Our target is a DUF4259 domain-containing protein from Acaryochloris.

Target sequence: MGAWGYGNFENDDAMDWVADLEGYSDDGMIIDTLNTIIDQADDYPEAPECSGAVVAAEAVAALLGEPHEDCPDEIDAWVEERTSPSATLVAKARQAVEVIMSNSELKDLWQESEDFEAWQSSLEDLLTRLPY

Starting nanobody, numbered sequentially along the chain: QVQLQESGGGLVQAGGSLRLSCAASGTILKFNPTGWYRQAPGKEREFVATITIIGRTNYADSVKGRFTISRDNAKNTVYLQMNSLKPEDTAVYYCAVEIVSKDDDEPITLYWGQGTQVTVSS

Predicted starting complex, target first:
Amino acid sequence: MGAWGYGNFENDDAMDWVADLEGYSDDGMIIDTLNTIIDQADDYPEAPECSGAVVAAEAVAALLGEPHEDCPDEIDAWVEERTSPSATLVAKARQAVEVIMSNSELKDLWQESEDFEAWQSSLEDLLTRLPY
Amino acid sequence: QVQLQESGGGLVQAGGSLRLSCAASGTILKFNPTGWYRQAPGKEREFVATITIIGRTNYADSVKGRFTISRDNAKNTVYLQMNSLKPEDTAVYYCAVEIVSKDDDEPITLYWGQGTQVTVSS
């Protein structure tokens, strides 16, 4: 995974996901991305899929009116024309992020670095913006 | 189909302790938020405690400092340690797991166990 920081948008997989979202008029990509992590929870989700799912969860937070300070303009623009997410979509986002934090290749890669606590804190901040 | 089995209830004197267990098959309790609820005779079912996938806990005010929720992922089991029990803790205790549907338009569903009786005598 090409990453230049521990922030949720500071990697190639995140930015590829953002670029792909621009082509969608509905939340199907967000739903499918989150469901992939949930479906793989017991099967050790792989880092590229985890990185995309974190961004999908950030998009859900943005739909709630709680975007990350560094949220890409592309997500802000996509969000502006949409209504609030369903309670089910918010719960999917929370569940996917929590799975990533507990059982994933992405977690294990960051856990071996000096930035593990900063990475965990970025996801904990995201969880505070995804109320149940 | 989700199957939850509570155990560990019983009769205990005030001031005593009990540990409840909620067991499930597979890994359902590892990857879904889980909680304990209770229902005293003639009362509505009330929240007691929850534990998230990442292990964060929340408690009803009436049990804070006395009850502790925990999870053993290897055993796919969630526990409720109940200390300093009072007669007002007498109830049927239920474990519940929150399951999110793949379909965005379906509601979040709580799946309940059968319940275990806790009776605290004065």

Every structure and binding effect we discuss is computed, not measured.

## Step 1: I108P

We begin with I108P, in the binder's CDR3, and predicted affinity stays about the same. Ile108 rests against the target's Thr88 and Ala91. Proline keeps only Thr88, while the binder's Lys102 picks up packing against target Asp39. Either the Ala91 contact matters little or the gain offsets it. The starting design remains the running best.

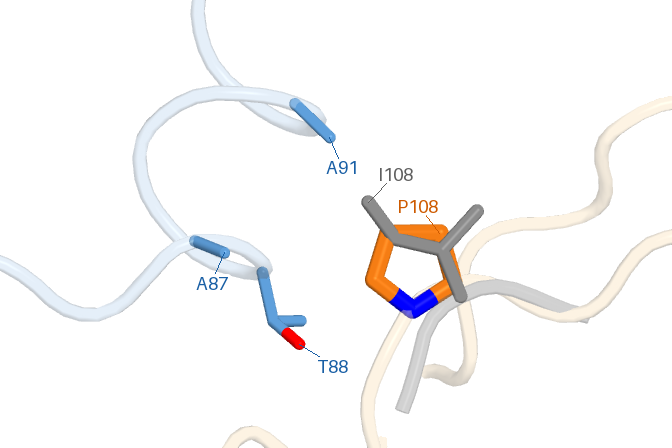
I108P beside target Ala87, Thr88 and Ala91, with the old side chain in gray, the new one in orange and target residues in blue. Only one of the repeated predictions is pictured each time, with dashes for its possible hydrogen bonds; the discussion ignores those that don't recur across predictions.

## Step 2: I53K

Over in CDR2, I53K is predicted to destabilize the complex severely, so we drop it. Ile53 lies against the target's helical Gln95, Glu98 and Val99, and its backbone hydrogen-bonds to Glu98. With lysine, the binder cannot be placed reliably. You might expect a nearby glutamate to welcome a positive charge, but this spot seems to need compact, nonpolar packing.

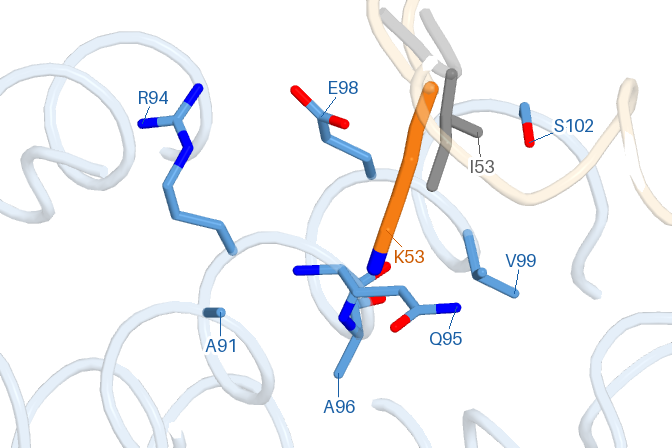
I53K laid onto the earlier design's pose, near target Gln95, Glu98 and Val99.

## Step 3: F31D

With F31D, in CDR1, predicted affinity falls sharply, and we keep phenylalanine. Phe31 touches the target's Ala41, Asp42 and Asn103, with a backbone hydrogen bond to Gln95. The aspartate variant has no trustworthy binding geometry. It plausibly pays twice, losing a broad ring and bringing a negative charge toward Asp42.

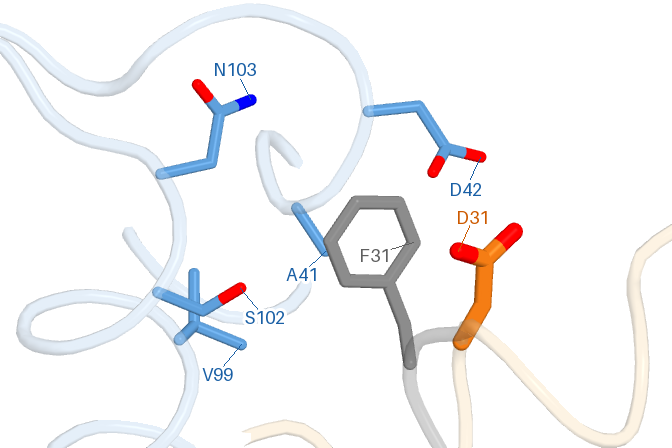
F31D among target Ala41, Asp42 and Asn103.

## Step 4: I54P

I54P is predicted to weaken binding greatly and is also set aside. Ile54, in CDR2, covers the target's Glu98 and Met101, and with proline there the binder's position becomes uncertain. Proline offers less nonpolar reach and restricts the backbone, so lost packing or a distorted loop could be responsible.

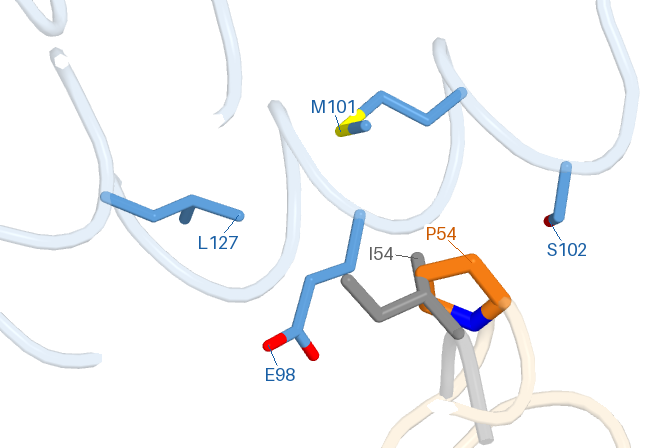
I54P near target Glu98 and Met101.

## Step 5: K102R

Back in CDR3, K102R is predicted to strengthen binding, giving us a new running best. Like lysine, arginine forms a salt bridge with the target's Asp39 and a backbone hydrogen bond to Asn35, although a backbone bond to Lys92 drops out. Its broad guanidinium group may pair better with the carboxylate, but the contacts alone don't explain the gain.

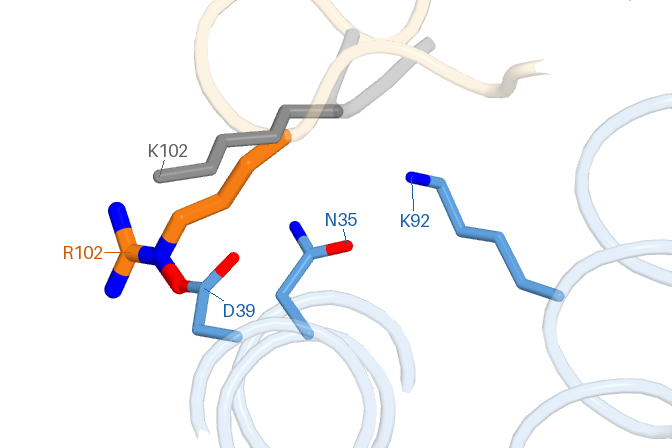
K102R with target Asn35, Asp39 and Lys92.

## Step 6: F31E+D105N+I108T

Together, F31E+D105N+I108T are predicted to destabilize the complex badly, and none is kept. No dependable arrangement emerges. In the running best, Phe31 meets target Ala41, Asp42 and Asn103, Ile108 meets target Thr88 and Ala91, and Asp105 has no steady partner. After step 3 we can suspect the acid at position 31, though we cannot separate the edits.

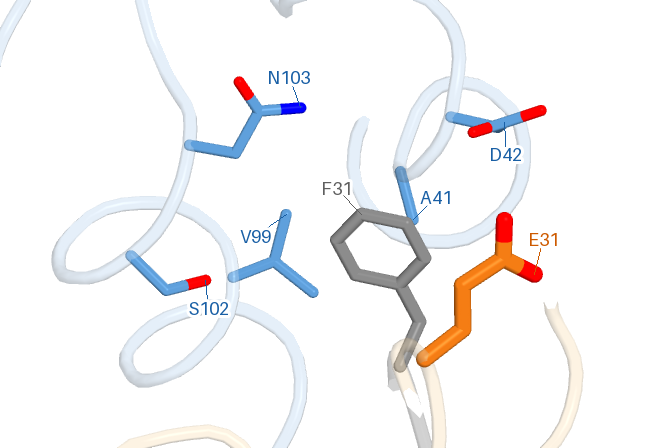
F31E near target Ala41, Asp42 and Asn103.

## Step 7: I53V

I53V leaves predicted affinity essentially unchanged, so Ile53 stays. In the running best, isoleucine touches the target's Gln95 and Glu98; the shorter valine reaches only Glu98. Apparently a little trimming is tolerated when the side chain remains branched and nonpolar.

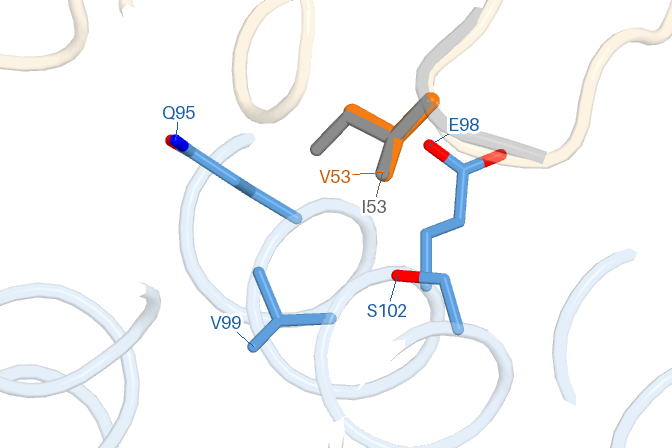
I53V beside target Gln95 and Glu98.

## Step 8: I53H

At the same position, I53H is predicted to weaken binding, and we leave it behind. Histidine gives up target Gln95, touches Glu98 and Val99, and hydrogen-bonds to Ser102 and the Glu98 backbone. Elsewhere, binder Lys30 gains a salt bridge to target Asp42 as binder Thr27 loses its contact there, and the binder's Thr52 and Arg56 reach target Glu98 and Leu127, respectively.

Notice that added contacts need not mean a better design. The cost of stripping water from a polar ring may outweigh them.

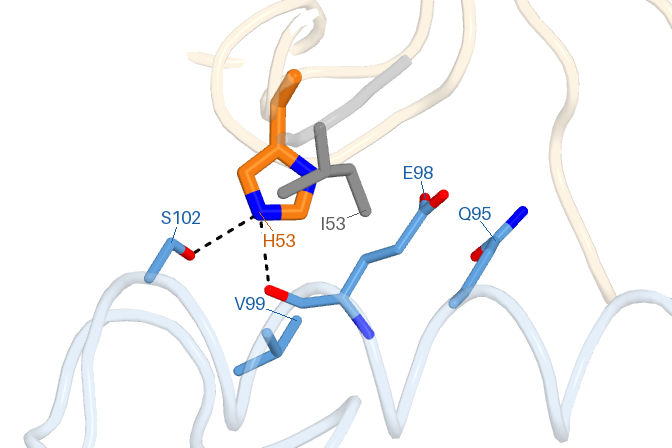
I53H with target Glu98, Val99 and Ser102.

## Step 9: T52W+I53K+V100D

Predicted affinity falls steeply with T52W+I53K+V100D, and the running best stands. We get no reliable complex to inspect. Thr52 only grazes target Glu98 and Tyr132, and tryptophan adds considerable bulk. Val100, in CDR3, sits against target Ala91 and Lys92, where aspartate would replace nonpolar surface with charge. Since I53K is very damaging alone, we learn little about its companions.

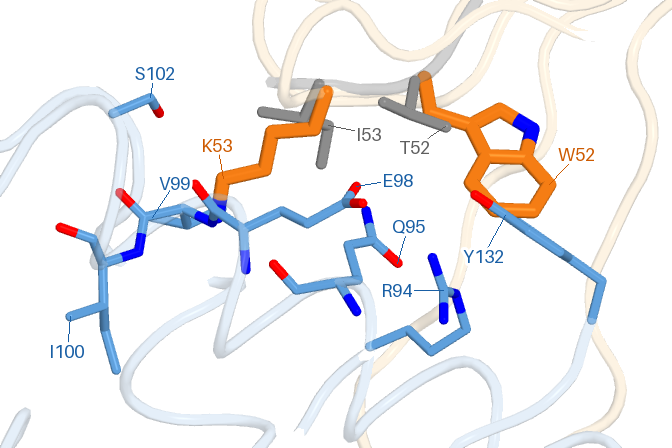
T52W+I53K laid onto the earlier design's pose, near target Gln95, Glu98 and Tyr132.

## Step 10: I53G+S101M+I108D

The combination I53G+S101M+I108D is predicted to weaken binding drastically and is discarded. The binder's placement is again unresolved. Glycine removes the side chain that meets target Gln95 and Glu98, aspartate puts charge where Ile108 meets target Thr88 and Ala91, and methionine enlarges a residue whose backbone bonds to target Lys92. Any of these could contribute.

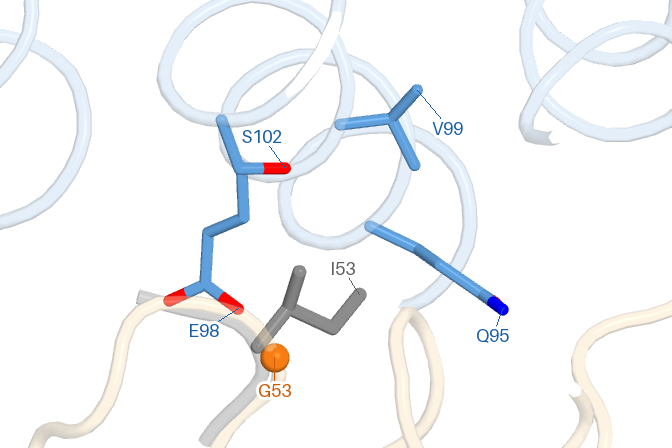
I53G laid onto the earlier design's pose, beside target Gln95 and Glu98.

## Step 11: F31G

F31G is predicted to destabilize the complex profoundly, so Phe31 remains. Without the ring against target Ala41, Asp42 and Asn103, no convincing binding mode appears. Glycine adds no charge, which suggests that losing the ring could be enough to explain the acidic variants too, although glycine may also loosen the loop.

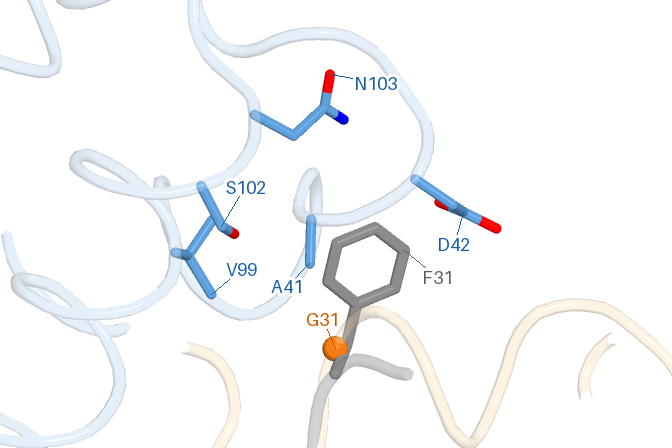
F31G facing target Ala41, Asp42 and Asn103.

## Step 12: N32Y

Next door, with N32Y, predicted affinity falls, and we retain asparagine. Asn32 hydrogen-bonds to the target's Gln95, whereas tyrosine finds no lasting partner. The binder also loses Phe31's backbone bond to Gln95 and Thr27's packing against target Asp42. Its own Pro33 and Glu98 gain contacts with Gln95, apparently without compensating. The small amide probably helps seat CDR1.

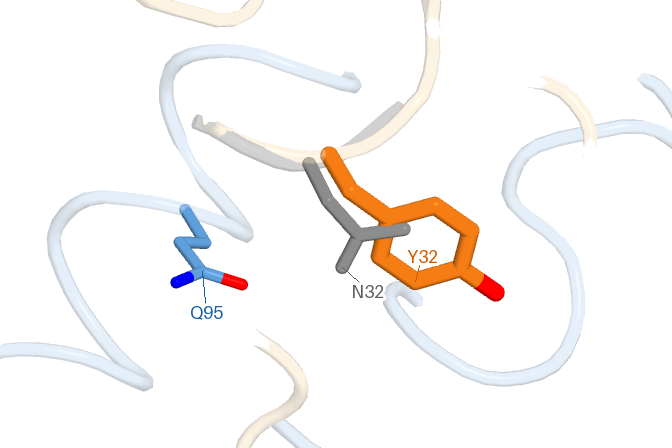
N32Y next to target Gln95.

## Step 13: S101G

S101G, in CDR3, is predicted to stabilize the complex and joins K102R in the running best. The hydrogen bond to target Lys92 survives, since it comes from the backbone, and the binder's neighboring Val100 now reaches target Thr88. Removing the side chain may let the loop settle closer to the helix.

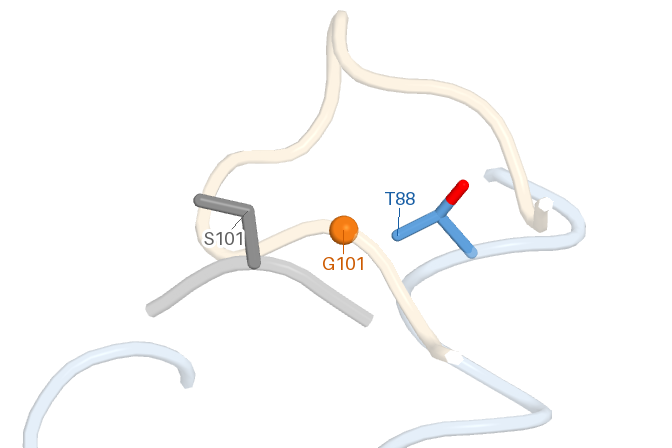
S101G with target Thr88.

## Step 14: R56L+G101S+E106Y

R56L+G101S+E106Y is predicted to weaken binding by a wide margin, and we take none of it forward. In CDR2, leucine loses Arg56's salt bridge to target Glu124. Ser101 and Tyr106 preserve the backbone bonds to target Lys92 and Thr88, but Val100 loses target Thr88 and Ile108 loses target Ala87. Undoing step 13 probably costs something, as may the missing salt bridge, but their shares are unknown.

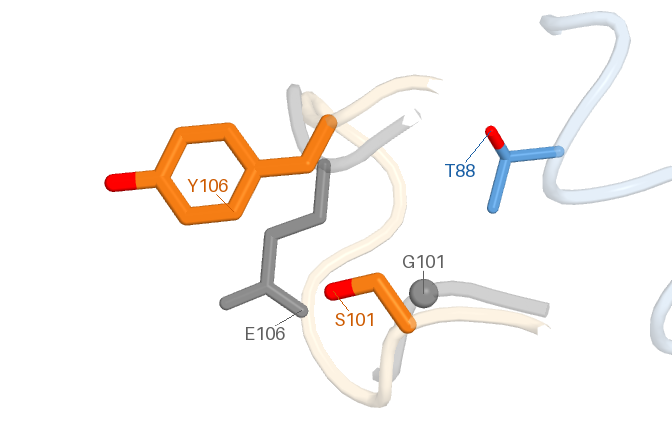
G101S+E106Y near target Thr88.

## Step 15: G101Q

With G101Q, predicted affinity falls, so glycine stays. Glutamine maintains the backbone bond to target Lys92, but Val100 loses target Thr88, and Ile53 loses a backbone bond to target Glu98 that is present in the running best. Both serine and glutamine thus trail glycine and lack that Val100 contact, suggesting that a side chain here hinders the loop's fit.

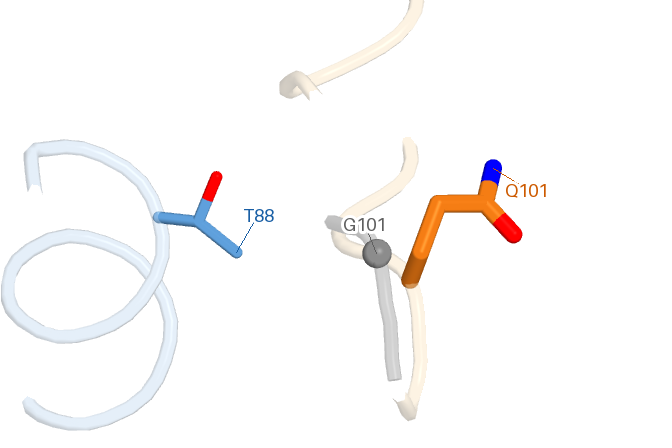
G101Q with target Thr88.

## Step 16: N58A

N58A makes no appreciable difference to predicted affinity, and the running best is unchanged. Neither asparagine nor alanine at this CDR2 position holds a contact with the target, which fits a site outside the interface.

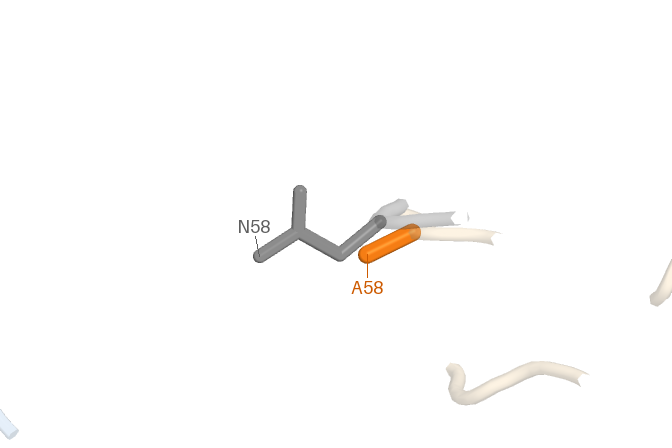
N58A, with no target residue close enough to be drawn.

## Step 17: F31W+T34V+G55D

F31W+T34V+G55D is predicted to strengthen binding, and all three edits enter the running best. Trp31 keeps phenylalanine's contacts with target Ala41 and Asn103 and its backbone bond to Gln95. It also reaches Val99 and Ser102, and exchanges packing against Asp42 for a hydrogen bond. Binder Thr27 gains a hydrogen bond to Asp42 too, while Ile53 loses its backbone bond to target Glu98.

Positions 34 in CDR1 and 55 in CDR2 have no steady target contact before or after. The larger ring, with its NH donor, is therefore a tempting explanation, but the other edits could help by shaping the loops.

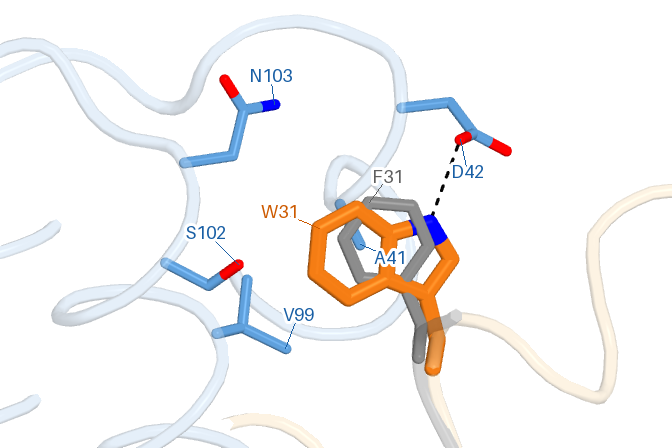
F31W among target Ala41, Asp42, Val99, Ser102 and Asn103.

## What this target wants

The overall best design carries F31W+T34V+G55D+S101G+K102R. Its predicted affinity is far above that of the start, and its interface is modelled with confidence.

Final sequence: QVQLQESGGGLVQAGGSLRLSCAASGTILKWNPVGWYRQAPGKEREFVATITIIDRTNYADSVKGRFTISRDNAKNTVYLQMNSLKPEDTAVYYCAVEIVGRDDDEPITLYWGQGTQVTVSS

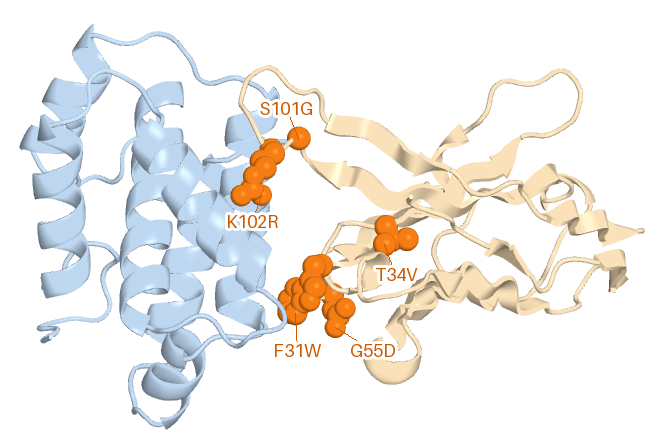
The whole final complex, with the target in pale blue, the binder in pale orange and side chains that differ from the start as orange spheres.

So what should we take away? In CDR1, the predictions favor a large aromatic at position 31, between the target's Ala41–Asp42 loop and the region from Val99 to Asn103. Beside it, they favor asparagine at 32, bonding to target Gln95. In CDR2, they favor branched nonpolar side chains around target Glu98: isoleucine or valine at 53, and isoleucine at 54.

In CDR3, they favor arginine at 102, facing target Asp39, and glycine at 101, with Val100 against target Thr88, Ala91 and Lys92. Val100 and the salt bridge from binder Arg56 to target Glu124 look worth preserving, although neither is changed in isolation. Binder positions 58 and 108 tolerate alanine and proline, respectively.

The predictions argue against an acid or glycine at 31, tyrosine at 32, lysine or histidine at 53, proline at 54, and serine or glutamine at 101. Overall, they favor snug aromatic and nonpolar packing, flanked by arginines that meet the target's acidic side chains.